Interviewer: This site mixes greasy, aromatic patches with acidic and basic side chains, so a binder has to cover the former while accommodating the latter. The target is an SRPBCC family protein from Actinomycetes, and the binder is a helical minibinder of 79 residues.

Target sequence: MSEQDYTTTIRVPATPSDVSAAVADVRGWWGTDVQGATSRVGDVFDYDVDGIHHSRIRVEEAVPGERVVWRVLENHLAFVQDQSEWVDTTIRFDLAPVDGGTELTFTHVGLVPSYECYDVCFDAWGFYIRTSLDELIRTGVGRPHRSGENGPREEDVRAMLAQ

Starting binder: QRRRDEERLLDLFLGSPEFRRILRAYEYVSRFFANFYRRAGRSDDEEDLEEYRFFIRRFLRAFRNLFRRAIREFIRRAQ

Co-folded model of the target and the binder:
Amino acid sequence: MSEQDYTTTIRVPATPSDVSAAVADVRGWWGTDVQGATSRVGDVFDYDVDGIHHSRIRVEEAVPGERVVWRVLENHLAFVQDQSEWVDTTIRFDLAPVDGGTELTFTHVGLVPSYECYDVCFDAWGFYIRTSLDELIRTGVGRPHRSGENGPREEDVRAMLAQ
Amino acid sequence: QRRRDEERLLDLFLGSPEFRRILRAYEYVSRFFANFYRRAGRSDDEEDLEEYRFFIRRFLRAFRNLFRRAIREFIRRAQ
Repeated sequence: MSEQDYTTTIRVPATPSDVSAAVADVRGWWGTDVQGATSRVGDVFDYDVDGIHHSRIRVEEAVPGERVVWRVLENHLAFVQDQSEWVDTTIRFDLAPVDGGTELTFTHVGLVPSYECYDVCFDAWGFYIRTSLDELIRTGVGRPHRSGENGPREEDVRAMLAQ
Repeated sequence: QRRRDEERLLDLFLGSPEFRRILRAYEYVSRFFANFYRRAGRSDDEEDLEEYRFFIRRFLRAFRNLFRRAIREFIRRAQ
């Protein structure tokens, strides 16, 4: 049985063209600190979460209302040993019109369950695609990562695990 | 004596690179947990509540798996 790439599908009440425009607004749903242009074929941008996750990405395809395709050029995840898992993978946003809106299928080609990062990345993509991007499209305001938004303090985690 | 050995081993693990990776993963995903919880707490929609429950179960499993891996790596490196 072959492994399945990470994929998730959302349906939103917006035109395919508006959905592809929202996807290109990477700062609106994924990270406010994203550096570089994010919308046209050949654009290269950097995504960073407080040094925990850094990804350098090139836009490979950008067809309004149909699809957006990214290639991961470089990647760092502070919580795994294997730093190659995202490198040279493809991130796809495929759009199809449906009754009442657009169906967006998100696929991270090459992100598979056997990878060390998979469970964490599954949860992260679930949040950013199914919650943040969905909200950006529906309301105009997503939930991108903002620098300095941290989880529990180290001392609190240490105390919990000491029990 | 047993307590002292257990405290020493715990202190060594809590200062290890394996444990620091767990902390970084937890920092990375913990914002998602808080946002899902707030959304579920405000919604009567069963689909929203089901998504929240699914995310919580996934998150706990991922954290447990990372913790188990970190302990195994720490023990292996110490040998």

How do they meet?

Designer: All structures and binding outcomes here come from computation, not measurement. The binder's second helix lies across target loops and helices, while its third runs along the target helix carrying D119 and D123.

Interviewer: What does F19V do, in the binder's second helix?

Designer: Predicted binding is about the same. F19 rests against the target's L161, whereas the smaller valine finds no lasting partner. That hydrophobic contact seems dispensable, and the starting design remains the current lead.

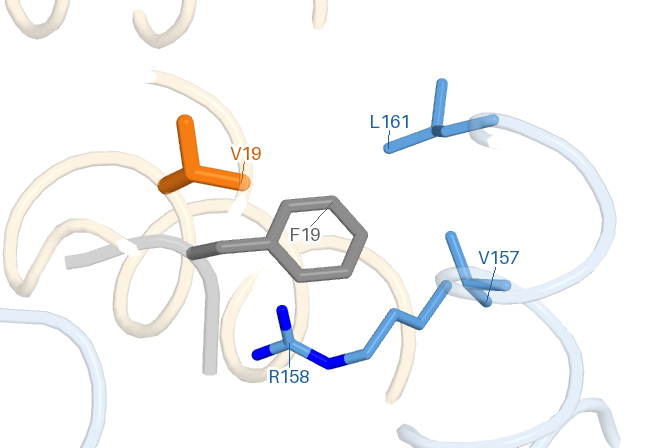
F19V near target V157, R158 and L161, with the old side chain gray, the new one orange and target residues blue. These views use one predicted model apiece and draw its polar contacts as dashes; the text follows the consensus of the predictions, so the two can differ.

Interviewer: And F19Y, which adds a hydroxyl to the ring?

Designer: It also leaves predicted binding essentially unchanged. Tyrosine loses the target's L161 too, and the pose shifts, trading some contacts for others, such as binder F33 against target P152. We keep F19.

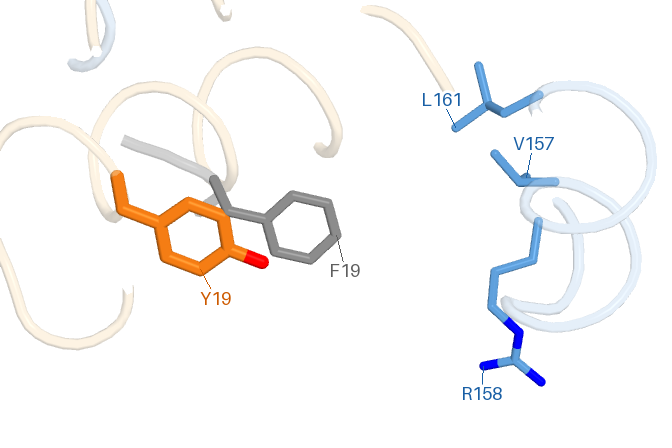
F19Y beside target V157, R158 and L161.

Interviewer: What about A25V, further along that helix?

Designer: This variant is expected to be a weaker binder. A25 sits against the target's F79. With valine the complex cannot be modelled reliably, so I can only suggest that a branched side chain crowds a spot where a methyl fits.

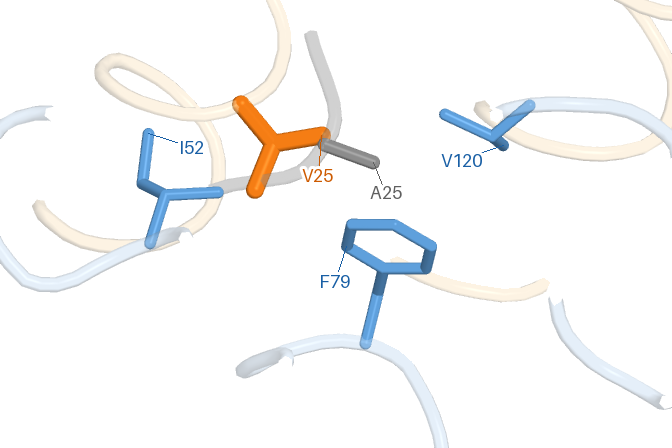
A25V with target I52, F79 and V120.

Interviewer: R21D reverses a charge. What happens?

Designer: It is predicted to impair binding. R21 lies along the target's F79, V80 and Q81 loop. The variant's placement is uncertain, but a short aspartate probably cannot cover that stretch as arginine does.

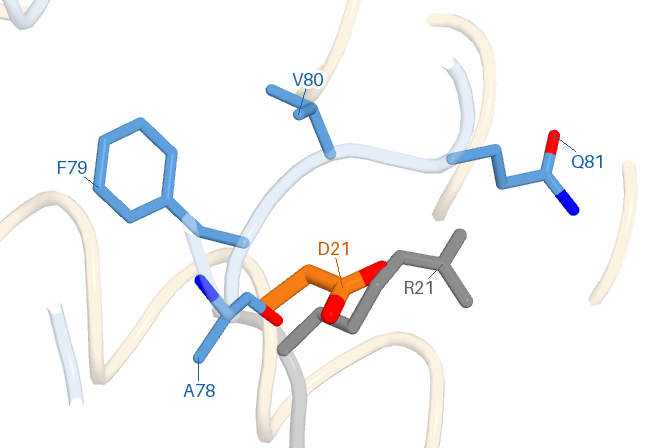
R21D, laid onto the earlier design's pose, near target A78, F79, V80 and Q81.

Interviewer: How does N65E fare, in the third helix?

Designer: Predicted binding is far weaker. N65 hydrogen-bonds to the target's D119. Glutamate would replace an amide donor with a negative charge beside another acid. Repulsion is plausible, though there is no dependable pose to confirm it.

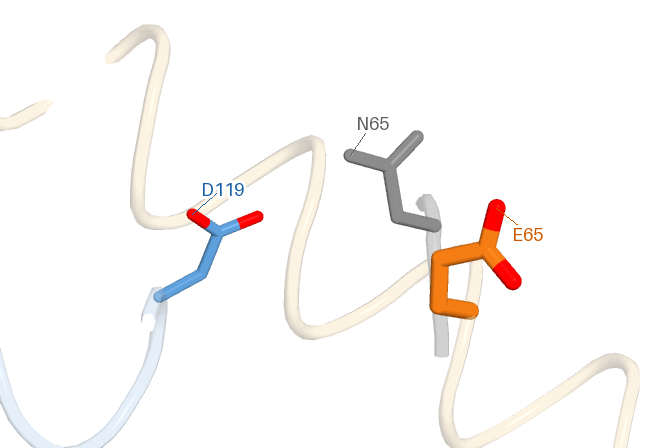
N65E next to target D119.

Interviewer: Back in the second helix, what does E27S do?

Designer: It makes a poorer predicted binder. E27 only grazes the target's I52 and G151 in the starting design, and the serine variant has no trustworthy pose. Such faint contacts do not explain the loss.

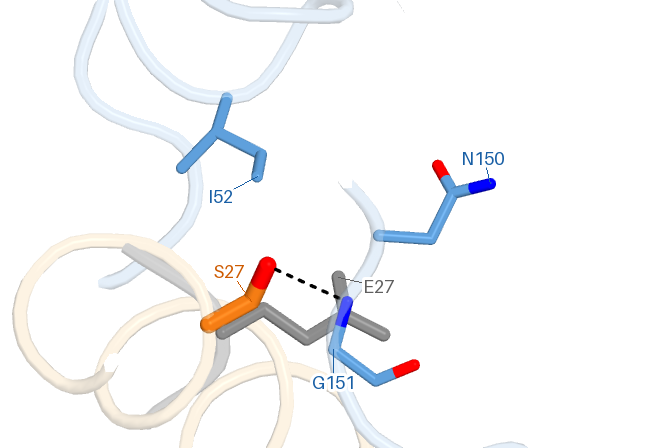
E27S near target I52, N150 and G151.

Interviewer: And N35H, two turns further on?

Designer: That variant is predicted to bind much more tightly, and it becomes the current lead. Asparagine contacts the target's F127 and R143; histidine keeps both and adds T131. Its flat, polar ring may suit a spot bordered by aromatic, hydroxyl and charged groups. Other binder residues settle in too: R31 lies against target F127 and hydrogen-bonds to the R143 backbone, while E27 rests on target I52.

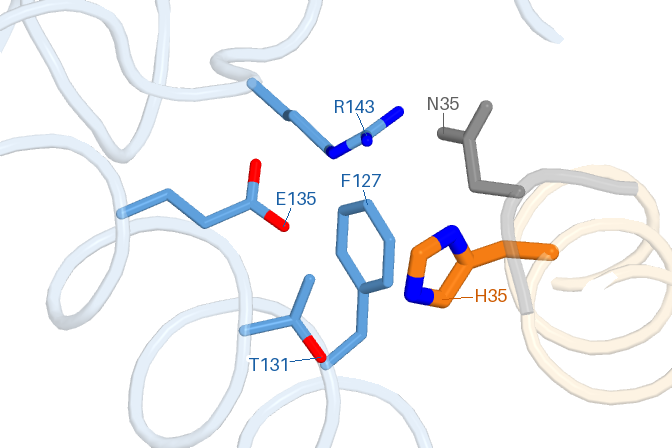
N35H among target F127, T131, E135 and R143.

Interviewer: With histidine in place, what about E27D?

Designer: It is expected to be a far weaker binder. In the current lead, E27 contacts the target's I52, N150, P152 and R153, with backbone hydrogen bonds to N150 and G151, despite the like charge of target D50 nearby. The variant's pose is unresolved. Since aspartate keeps the charge, and both it and serine are shorter, I suspect glutamate's length or its greater preference for helices matters.

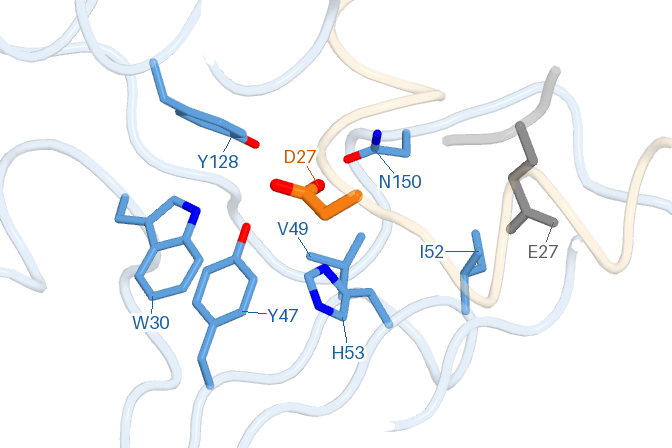
E27D, laid onto the earlier design's pose, with target W30, Y47, V49, I52, H53, Y128 and N150.

Interviewer: F32I swaps an aromatic side chain for an aliphatic one. What follows?

Designer: Predicted binding is weaker. F32 nestles against the target's A124, F127 and Y128. Isoleucine retains A124 and F127 but loses Y128, suggesting that this patch needs the ring's reach as well as its greasiness.

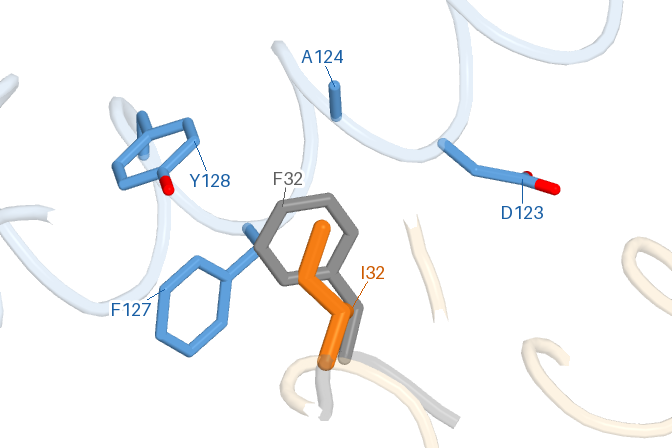
F32I against target D123, A124, F127 and Y128.

Interviewer: What does R21T do?

Designer: It is predicted to impair binding severely. No reliable pose emerges, so the cause is uncertain. Like aspartate, threonine is probably too short to replace arginine along the target's F79, V80 and Q81.

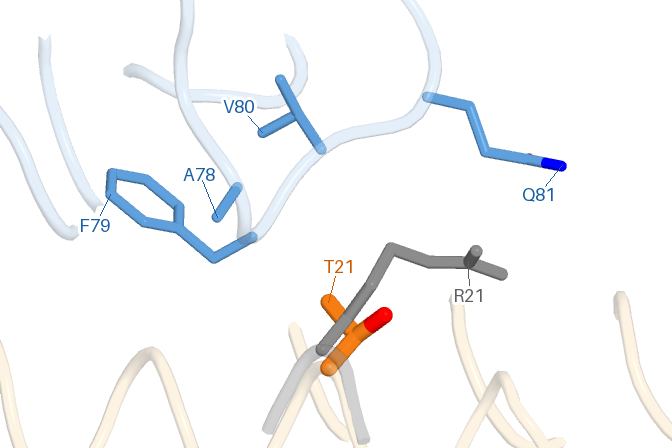
R21T, laid onto the earlier design's pose, beside target A78, F79, V80 and Q81.

Interviewer: And R21K, which keeps the positive charge?

Designer: It is a much poorer predicted binder as well. Lysine holds the target's F79 but loses V80 and Q81. Binder S30 also loses its hydrogen bond to target G151, and binder R31 its bonds to target Y128 and R143. Charge alone appears insufficient; all three substitutions point toward arginine's length and broad, flat tip.

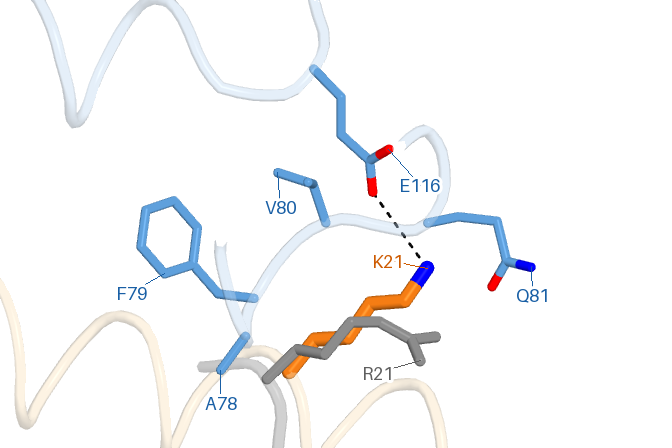
R21K with target A78, F79, V80, Q81 and E116.

Interviewer: How about R39H, toward the end of the second helix?

Designer: The variant is predicted to bind more weakly. R39 forms a salt bridge with the target's E135, although it also lies near the positive R143. Histidine, shorter and mostly neutral, makes no persistent contact. Binder H35 gains a hydrogen bond to target R143, but that apparently does not repay the lost bridge.

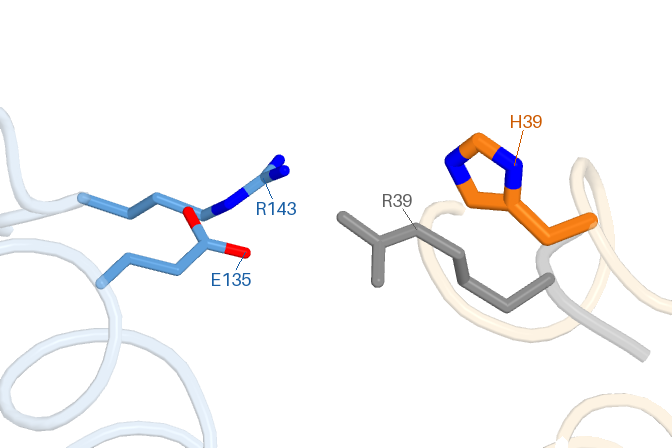
R39H near target E135 and R143.

Interviewer: What comes of F36Y, in the same helix?

Designer: It is predicted to improve binding, so it joins N35H in the current lead. The ring still rests on the target's F127, and the tyrosine now hydrogen-bonds to target T131. The likely benefit is a polar contact added without sacrificing aromatic packing. At position 19, the same hydroxyl finds no steady partner.

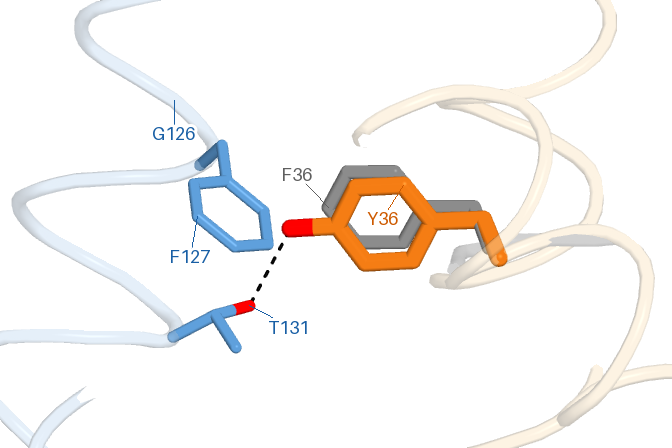
F36Y with target G126, F127 and T131.

Interviewer: With Y36 present, what does the reversion H35N do?

Designer: Predicted binding is much weaker. Asparagine touches the target's F127 and makes a backbone hydrogen bond with R143, but loses histidine's packing against T131 and R143. Binder R31 also lets go of target F127 and Y128. Histidine therefore seems to matter with either ring at position 36, and it stays.

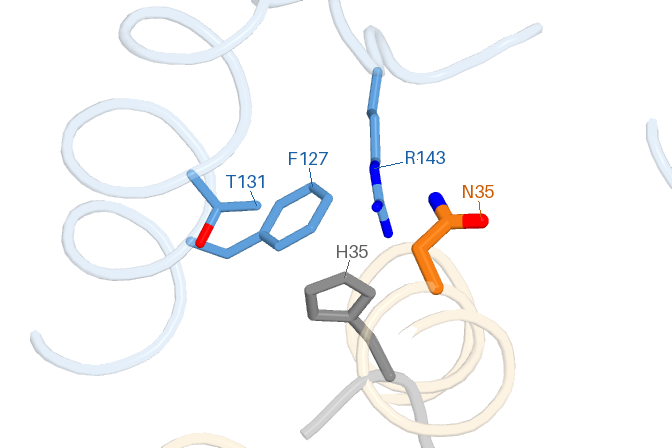
H35N beside target F127, T131 and R143.

Interviewer: What about L66Y, in the third helix?

Designer: This is expected to be a much weaker binder. L66 makes a hydrophobic contact with the target's V120. Tyrosine may be too bulky or too polar there, but the variant's position on the target is too uncertain to tell.

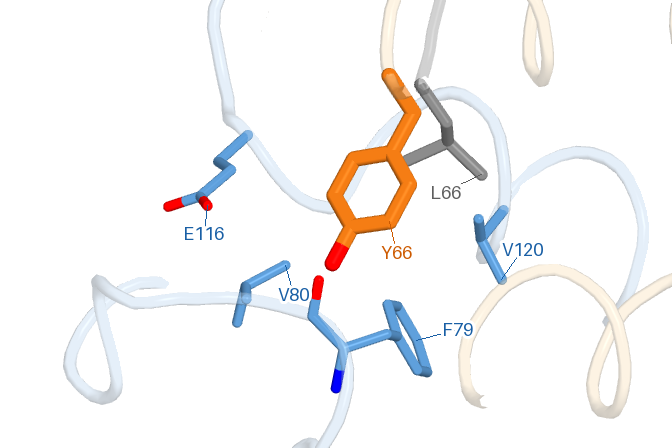
L66Y, laid onto the earlier design's pose, near target F79, V80, E116 and V120.

Interviewer: And F32Q, which exchanges a ring for an amide?

Designer: It is predicted to bind far more weakly. Glutamine touches the target's F127 and hydrogen-bonds to Y128, but gives up packing against A124 and Y128. Binder R31 gains a salt bridge with target E149, apparently without making up the difference. As with isoleucine, incomplete coverage of the aromatic patch is the likely cost.

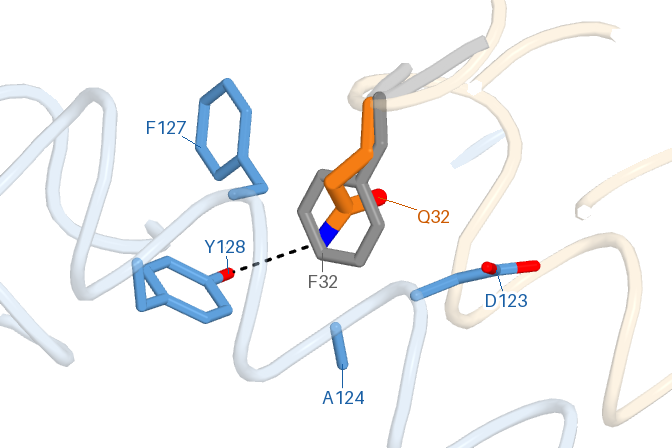
F32Q against target D123, A124, F127 and Y128.

Interviewer: Which design comes out best overall?

Designer: The one carrying N35H and F36Y. It is a far better predicted binder than the start, and its interface is modelled with confidence.

Final binder: QRRRDEERLLDLFLGSPEFRRILRAYEYVSRFFAHYYRRAGRSDDEEDLEEYRFFIRRFLRAFRNLFRRAIREFIRRAQ

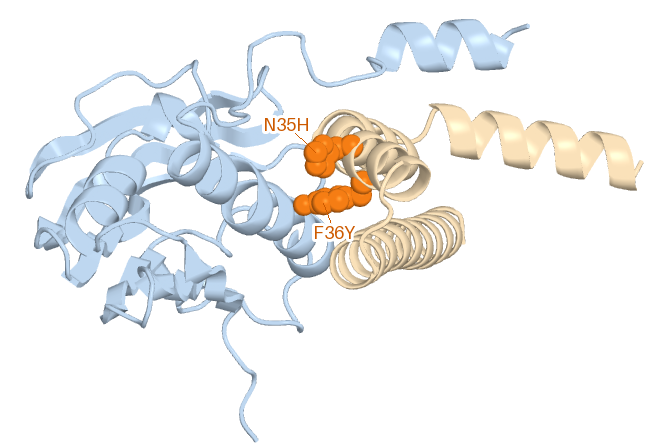
The whole final complex, with the target pale blue, the binder pale orange and the side chains changed by N35H and F36Y as orange spheres.

Interviewer: So what does this target want from a binder?

Designer: The predictions favor rings gathered around the target's F127: phenylalanine at binder position 32, reaching A124 and Y128, with histidine at 35 and tyrosine at 36 engaging T131. They favor arginine at 21 and a small alanine at 25 against the target's F79 loop, glutamate at 27 near target I52, and arginine at 39 opposite target E135. In the third helix, they favor asparagine at 65 for target D119 and leucine at 66 for target V120. Binder Y28, R31 and R58 also carry the modelled interface, though no edit tests them, while position 19 tolerates valine or tyrosine.

The predictions argue against shortening 21, 27 or 39, removing the ring at 32 or 35, enlarging 25 or 66, and placing an acid at 65. Even swaps that preserve charge, at 21 and 27, are predicted to weaken binding greatly, so shape deserves as much attention as charge.